# Antibody variants against an FDX-ACB domain

The target is the FDX-ACB domain of the phenylalanine--tRNA ligase beta subunit from Geobacter metallireducens.

Target sequence: SRFPDTFRDIAMLIKDETPASTIVECISGLRIREVECAEIFDHYKGSHVPEGFKSIAVRIRYRSHERTLVDNEVTPLHQRIVDTLVKKLAVTIR

Starting antibody Fv, numbered sequentially along each chain: VH: QVQLVQSGAEVKKPGASVKVSCKAFGYTFTSYLMHWVRQAPGQGLEWVGWIVPKVGETNYAQKFQGRVTMTRDTSISTAYMELSRLRSDDTAVYYCARVGSTESGLKIWGQGTMVTVSS VL: DIQMTQSPSSVSASVGDRVTIACRASESIYKILNWYQQRPGKAPQLLIQAADYLESGVPSRFSGSGSGTDFTLTINSLQPEDFATYYCQQMGGGSYTFGGGTKLEIK

Modelled complex:
């Protein structure tokens, strides 16, 4: 049987010169088993974004083949992803 | 353990300026935007703006453009909001706030700083 | 700035009632909308993120729905602790605009 998924979003500011695809590559590079996919769903650059930056939002979908994941299981995985993005890509979480 | 601690209440005359501070504890100050939100007595929440602590870039709500200045001192993990040419309708509680670590909304709030503008 | 129109501005209701609060954005914000609960004298507390995702510890009688421009907060079977002011807030356009608030009062 299939177990339902859940998701969390990350909104961030990132430098213009960093390709948005690098965010997805960074997440997949962690090889977290419960991460089914990560998808950019918002890409904004306008008057409310500082010059030299862009705003990117990513949705991360979590699933287990063994059980329905609960918040206590997802939260530490999500925090690990956020920490990695900040460290490796110098993003600012908005 | 994540906490935002603001400076104390201020009483100002119309035409003066006020500078409110917000000191961050328990996280890497430069990793998150710092937001400022105000609430006049008996009124709703108003977003004032945010600052990117790492670089100092700012974004202000249109209503406050030209009167608000947001700064920070990364060496002491402190953000500042200065509002100039104060009017009586600037009387409000001013909050600093940050999104949650795993949430996409404002979850971490300072205690608020009451600014009263009266003659 | 994206404008957020929240209605009604106040509601009188009894314990056990069902209440619906609406929020409309001046342009599409997808699902990038939050709901906050604020008790008198306290800072706002995040209740719902991403239009329909309940924060940890929020009772299941709260629910959110909507996408694009039209969003709804529903409280089923009101409890005494639910009498507070509720705010929507968008963050889809780089700014963080709040709705005008809805004060939920005991009848």
């Amino acid at each position: 049987s299939r177990f339902p998924d859940t998701f969390r979003d990350i909104a961030m500011l990132i430098k213009d010169e960093t390709p948005a695809s690098t965010i997805v590559e960074c997440i997949s590079g962690l090889r977290i088993r419960e991460v089914e996919c990560a998808e950019i769903f918002d890409h904004y650059k306008g008057s409310h974004v500082p010059e030299g930056f862009k705003s990117i939002a990513v949705r991360i979908r979590y699933r287990s083949h063994e059980r329905t994941l609960v918040d206590n299981e997802v939260t530490p995985l999500h925090q690990r992803i956020v920490d990695t993005l900040v460290k490796k890509l110098a993003v600012t979480i908005r | 353990q994540v906490q935002l601690v603001q400076s104390g209440a201020e009483v100002k005359k119309p035409g003066a300026s006020v500078k409110v501070s917000c000191k961050a504890f328990g996280y890497t100050f430069t990793s998150y935007l710092m937001h400022w939100v105000r609430q006049a007595p008996g009124q709703g929440l108003e977003w004032v703006g945010w600052i990117v602590p790492k670089v100092g870039e700012t974004n202000y709500a249109q209503k406050f453009q030209g009167r608000v200045t947001m700064t920070r001192d990364t060496s002491i993990s402190t953000a500042y909001m200065e509002l100039s040419r104060l009017r009586s309708d600037d009387t409000a509680v001013y909050y600093c706030a940050r999104v949650g670590s795993t949430e996409s909304g404002l979850k971490i709030w300072g205690q608020g700083t009451m600014v009263t503008v009266s003659s | 700035d994206i404008q957020m129109t929240q209605s009604p501005s106040s509601v009188s209701a009894s314990v056990g009632d069902r209440v619906t609060i609406a929020c409309r954005a001046s342009e599409s914000i997808y699902k990038i909308l939050n709901w906050y609960q604020q008790r008198p004298g306290k800072a706002p507390q995040l209740l719902i993120q991403a239009a329909d995702y309940l924060e940890s510890g929020v009772p299941s009688r709260f629910s959110g729905s909507g996408s694009g421009t039209d969003f709804t907060l529903t409280i089923n079977s009101l409890q005494p602790e639910d009498f507070a002011t509720y705010y929507c807030q968008q963050m889809g356009g780089g700014s963080y605009t709040f709705g005008g608030g809805t004060k939920l009062e005991i009848k």

All structures and mutation effects described here come from computation, with none measured by experiment.

## The heavy-chain loops and CDR-L3

What does heavy-chain S101H do to the starting design, our first template? The serine, in CDR-H3, only grazes Q79 and V82 on a target helix.

The variant ranks about level, so the template is unchanged. Histidine rests against target Q79 and hydrogen-bonds to it, but other contacts are rearranged, and heavy-chain S31 leaves target V86. The gains and losses may cancel.

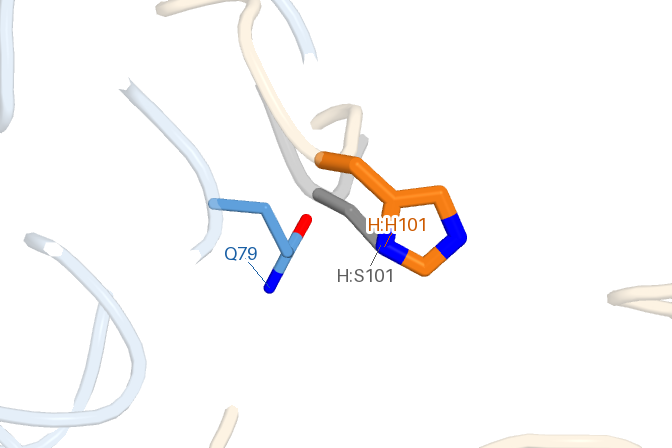
Heavy-chain S101H beside target Q79, with the old side chain in gray, the new one in orange and the target in blue. These views use one predicted model apiece and draw its polar contacts as dashes; some don't hold up in repeat predictions, and the text doesn't count them.

How does heavy-chain Y32A + light-chain G94N fare? The tyrosine lies against target I93, while the glycine brushes target H48 and R94.

The pair ranks far lower and is dropped. No reliable binding arrangement is predicted, leaving no new contacts to inspect. Removing the aromatic ring could be responsible, as could crowding at the glycine site, but this round cannot separate them.

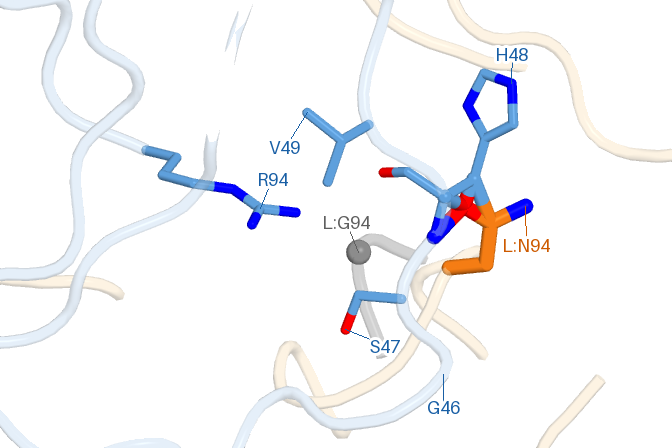
Light-chain G94N with target G46, S47, H48, V49 and R94.

What follows from heavy-chain V99Y? This CDR-H3 valine sits against R94, the last residue of the target sequence.

Predicted affinity is much lower, and valine stays. The complex can no longer be modelled with confidence. A plausible explanation is that a space suited to a compact side chain cannot hold a tyrosine ring.

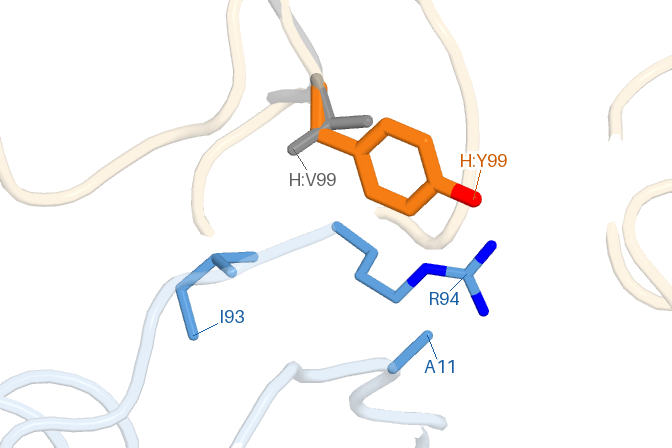
Heavy-chain V99Y with target A11, I93 and R94.

How does the same target strand respond to heavy-chain L33N? The CDR-H1 leucine touches target T92 and R94, and its backbone hydrogen-bonds to that of target I93.

This variant is expected to be a far weaker binder and is set aside. Its placement on the target is also uncertain. Asparagine is close to leucine in size but polar, which suggests that the backbone pairing needs nonpolar packing around it.

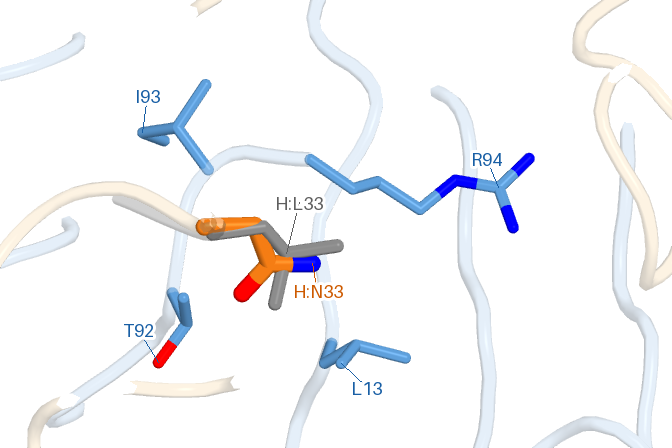
Heavy-chain L33N with target L13, T92, I93 and R94.

## The light chain opposite target F41 to H48

What is the effect of light-chain S95N? The serine, in CDR-L3, rests against H48 in a target loop.

The design ranks slightly lower, so serine remains. Asparagine adds a hydrogen bond to target H48, but light-chain M91 and Y96 lose theirs to target R94. The new bond may not repay that disturbance nearby.

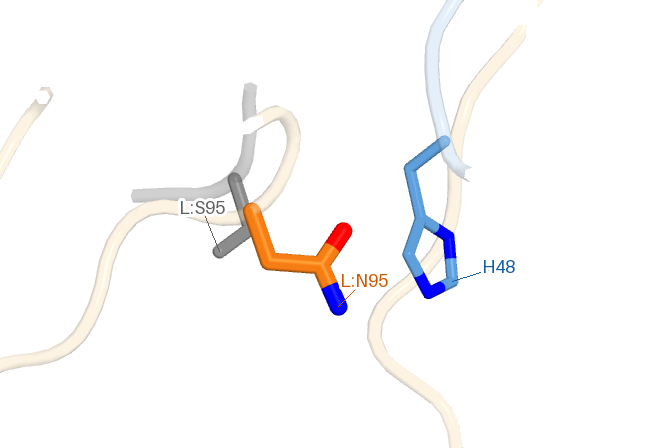
Light-chain S95N next to target H48.

What happens when light-chain G94A is made alone? The glycine makes only faint contact with target H48 and R94.

Predicted affinity is about the same, and the mutation is not kept. The antibody shifts on the target, leaving alanine just within reach of target G46, while heavy-chain L33 and V52 part from target T92. The complex may be making room for the methyl group by moving.

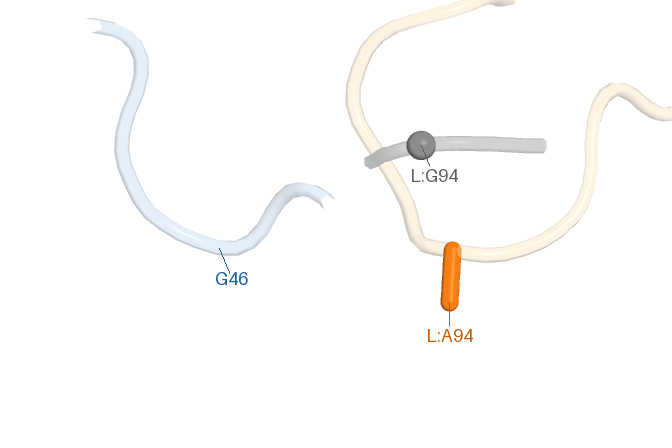
Light-chain G94A near target G46, with the old binder laid onto the new pose.

Does light-chain Y30Q change the ranking? This CDR-L1 tyrosine leans on target F41.

The ranking hardly moves, and the template keeps tyrosine. Glutamine turns to target D42, touching it and forming a hydrogen bond. An aromatic contact and a polar one seem roughly interchangeable here, although contacts elsewhere change too.

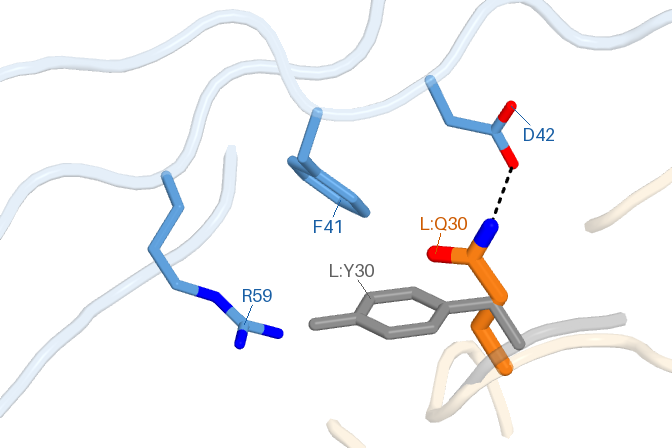
Light-chain Y30Q with target F41, D42 and R59.

What about light-chain G93L? This glycine lies at the fringe of target Y44 and H48.

No appreciable change in affinity is expected, so the template stands. Leucine settles against target Y44 and hydrogen-bonds to it through the backbone. There appears to be room for a side chain, but the added contacts bring no evident benefit.

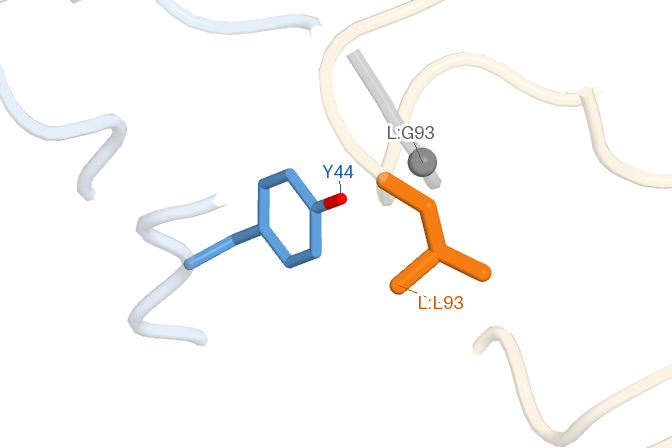
Light-chain G93L beside target Y44.

## CDR-H3 and CDR-L3

How does heavy-chain S101V + light-chain S95L compare with the template? The heavy-chain serine skims target Q79 and V82, and the light-chain serine contacts target H48.

The pair ranks far higher and becomes the template. Valine lies against target Q79 and leucine against target H48, while heavy-chain N59 and light-chain D1 lose hydrogen bonds to that histidine's side chain. Added nonpolar surface probably outweighs those bonds, though this round alone cannot credit either mutation.

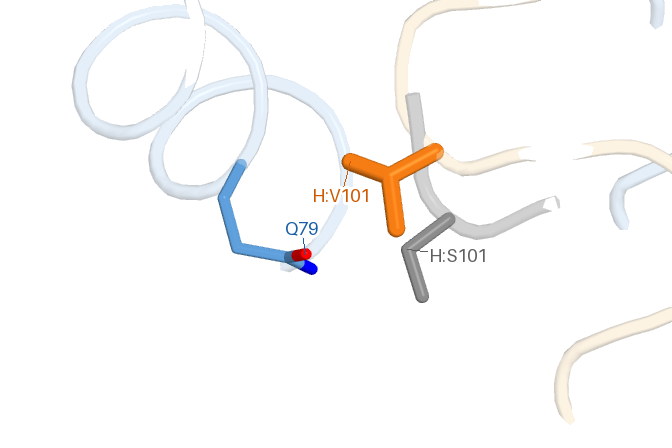
Heavy-chain S101V beside target Q79.

What comes of heavy-chain E103H? The glutamate has no consistent partner on the target.

The variant ranks alongside the template and is not adopted. Histidine reaches target F7, R8 and D9, making hydrogen bonds with F7 and D9. Meanwhile, heavy-chain T102 lets go of target T75 and H78, so the loop seems to trade its hold on the helix for one on the strand.

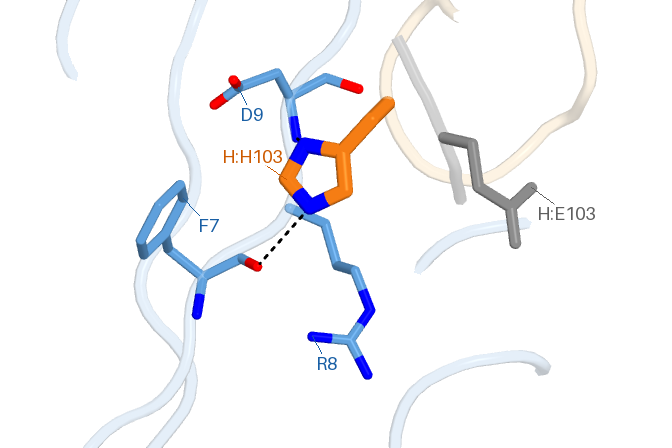
Heavy-chain E103H with target F7, R8 and D9.

What if light-chain L95S restores the serine while heavy-chain V101 stays? The leucine sits against target H48.

The reversal is expected to reduce affinity, so leucine is retained. Serine still touches target H48, and the hydrogen bonds from heavy-chain N59 and light-chain D1 return. This isolates a contribution from leucine. Together with the asparagine result, it suggests that the histidine ring is better served by a nonpolar neighbor than by more hydrogen bonds.

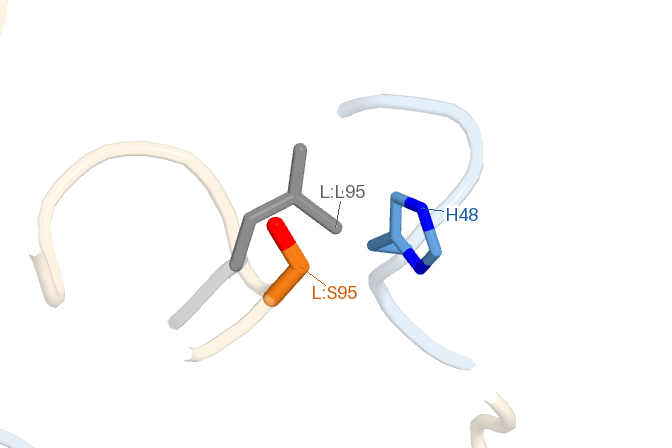
Light-chain L95S next to target H48.

How does heavy-chain T102V affect the design? The threonine contacts target R8, T75 and H78.

Predicted affinity is lower, and threonine stays. Valine keeps the contacts with target T75 and H78 but not R8, and light-chain Y96 loses its bond to the backbone of target R94. Since the two side chains are nearly the same shape, the hydroxyl probably suits these polar surroundings better than a methyl group.

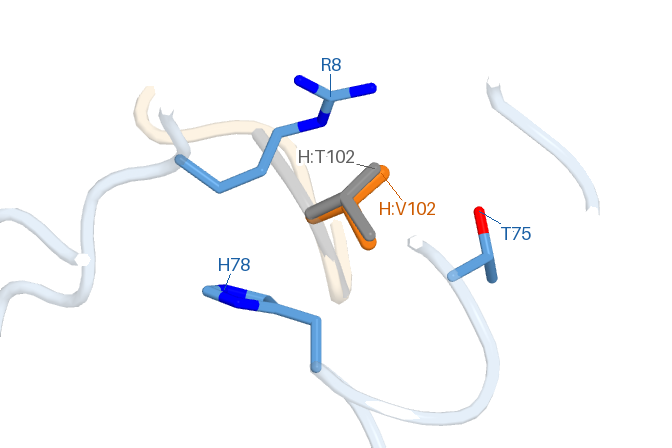
Heavy-chain T102V with target R8, T75 and H78.

What does light-chain G94A do in the present template? The glycine now lightly touches target H48, V49 and R94.

This time the variant ranks far lower and is discarded. Alanine presses against target H48 and V49. Its backbone and that of light-chain G93 bond to target R94, while light-chain M91 loses its bond there. With leucine next door, the loop may be less free to absorb a methyl group by shifting. A mutation tolerated in one background can be costly in another.

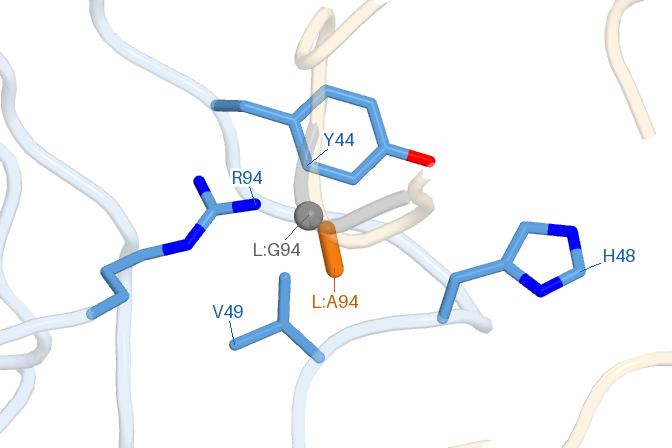
Light-chain G94A with target Y44, H48, V49 and R94.

Where does light-chain Y96Q rank? The tyrosine lies along target R94 and hydrogen-bonds to its backbone.

It ranks higher and is carried into the template. Glutamine makes only glancing contact with target R94, and light-chain Y30 regains target F41. These contacts do not readily explain the gain, though a slimmer side chain may ease crowding around the end of the target.

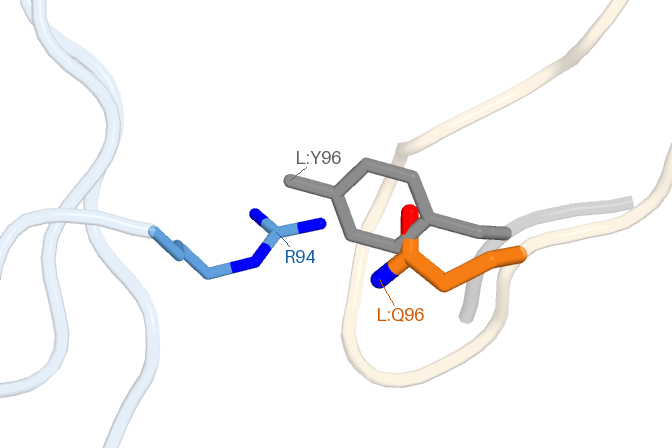
Light-chain Y96Q beside target R94.

## The light-chain framework and the target's H48 to P50 loop

What does light-chain Q49W change? This framework glutamine makes no lasting contact with the target.

Predicted affinity is essentially unchanged, and so is the template. Tryptophan reaches target R8 and D9, but heavy-chain L33 parts from target L13 and light-chain S56 loses its bond to target D71. The extra surface may only offset those losses.

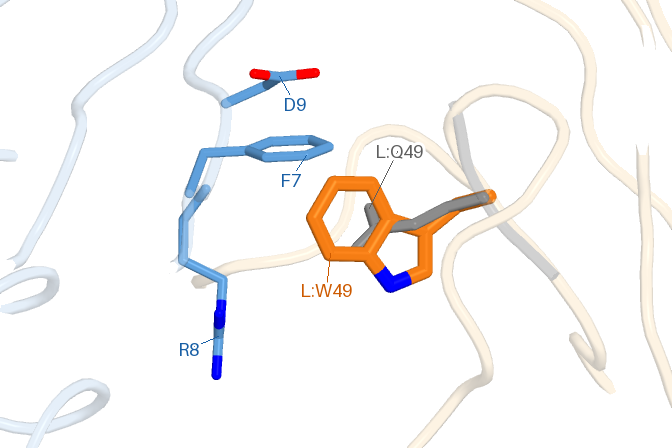
Light-chain Q49W with target F7, R8 and D9.

How is light-chain G94S received? In this template the glycine just reaches target Y44, H48 and V49.

The variant is expected to be a much weaker binder, so glycine stays. Serine sits more closely against target Y44 and H48, while contacts with target R8, D42 and D71 are lost elsewhere. As with alanine beside the leucine, even a small side chain is costly, perhaps because the loop needs glycine's small size or backbone freedom.

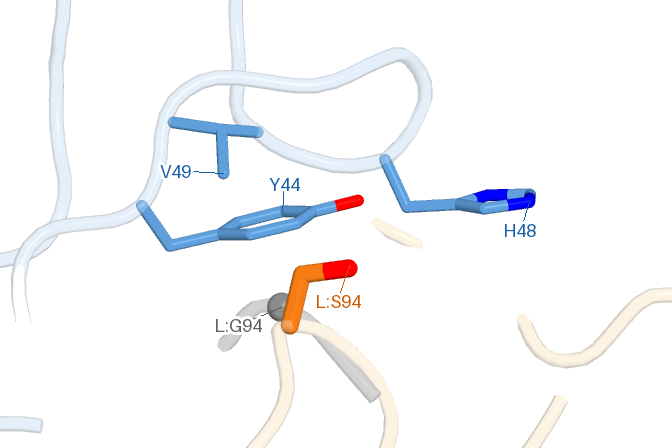
Light-chain G94S with target Y44, H48 and V49.

What results from heavy-chain E57M? The CDR-H2 glutamate rests on target P50.

The mutation is expected to reduce affinity and is left out. Methionine spreads across target P50, E51 and F53, and light-chain S56 loses its bond to target D71. The broader contact does not account for the decline. Possibly this site is exposed enough to prefer a charged, well-hydrated residue.

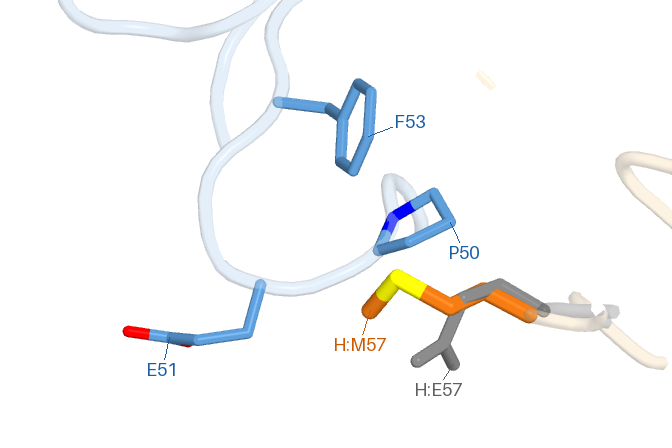
Heavy-chain E57M with target P50, E51 and F53.

What does light-chain Q49E do? The glutamine, as before, has no steady target partner.

The variant ranks slightly higher and becomes the template. Glutamate makes no stable contact either. Elsewhere, heavy-chain W50 meets target R94 and light-chain Y53 no longer lies against target R8. Longer-range attraction to the positive charge of target R8 could explain a small gain that neutral tryptophan does not give, but the contacts do not establish this.

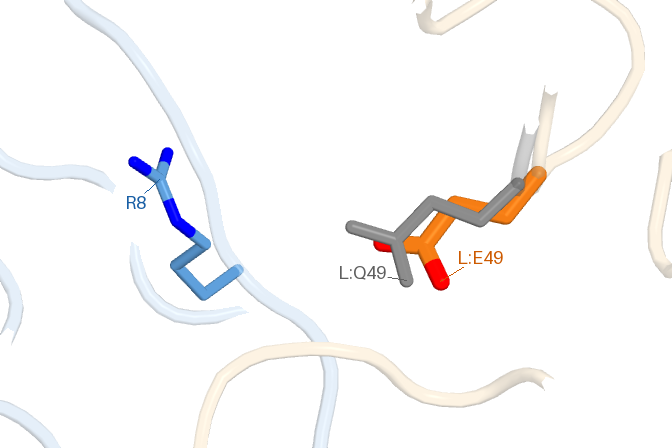
Light-chain Q49E with target R8.

## The heavy chain along the target helix

What is the effect of heavy-chain S31D + V101S? Heavy-chain S31 touches target V86 and pairs with the backbone of target I93, while the valine rests against target Q79.

The pair ranks about the same and is not carried forward. Aspartate preserves the contacts at position 31, as might be expected where the hydrogen bond uses only backbone. The new serine merely grazes target H78, Q79 and V82. Either both mutations matter little or their effects offset each other.

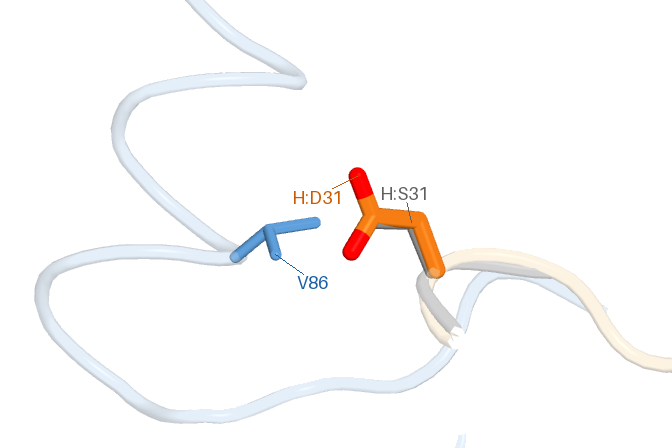
Heavy-chain S31D beside target V86.

## The whole interface

The best design overall carries heavy-chain S101V and light-chain Q49E + S95L + Y96Q. It ranks far higher than the start, and its interface is predicted with confidence.

Final sequence: VH: QVQLVQSGAEVKKPGASVKVSCKAFGYTFTSYLMHWVRQAPGQGLEWVGWIVPKVGETNYAQKFQGRVTMTRDTSISTAYMELSRLRSDDTAVYYCARVGVTESGLKIWGQGTMVTVSS VL: DIQMTQSPSSVSASVGDRVTIACRASESIYKILNWYQQRPGKAPQLLIEAADYLESGVPSRFSGSGSGTDFTLTINSLQPEDFATYYCQQMGGGLQTFGGGTKLEIK

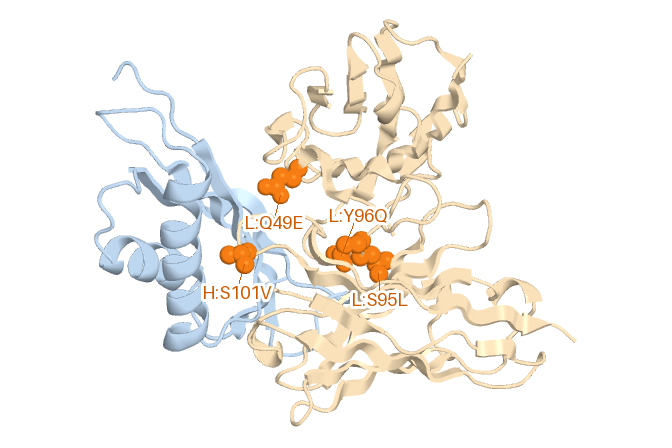
The whole final complex, with the target in pale blue, the binder in pale orange and side chains that differ from the start as orange spheres.

The predictions favor a binder that holds the target's terminal stretch, T92 to R94, through backbone hydrogen bonds from heavy-chain residues 31 and 33, with nonpolar packing around them. That means leucine at heavy-chain 33 and a compact valine at heavy-chain 99, avoiding a polar residue at the first and a bulky ring at the second. Heavy-chain Y32 is prudent to keep, although its role is never tested alone.

Opposite target H48, they favor glycine at light-chain 94 followed by a nonpolar leucine at 95. With that leucine present, even alanine or serine at 94 sharply lowers predicted affinity. Glutamine is preferred to tyrosine at light-chain 96, and glutamate has a slight edge at light-chain 49.

On the heavy chain, threonine at 102 and glutamate at 57 are favored over the nonpolar replacements tried, while the separate value of valine at 101 remains uncertain. Added contacts alone are a poor guide: histidine at heavy-chain 101 or 103, leucine at light-chain 93 and tryptophan at light-chain 49 all touch more of the target without raising predicted affinity.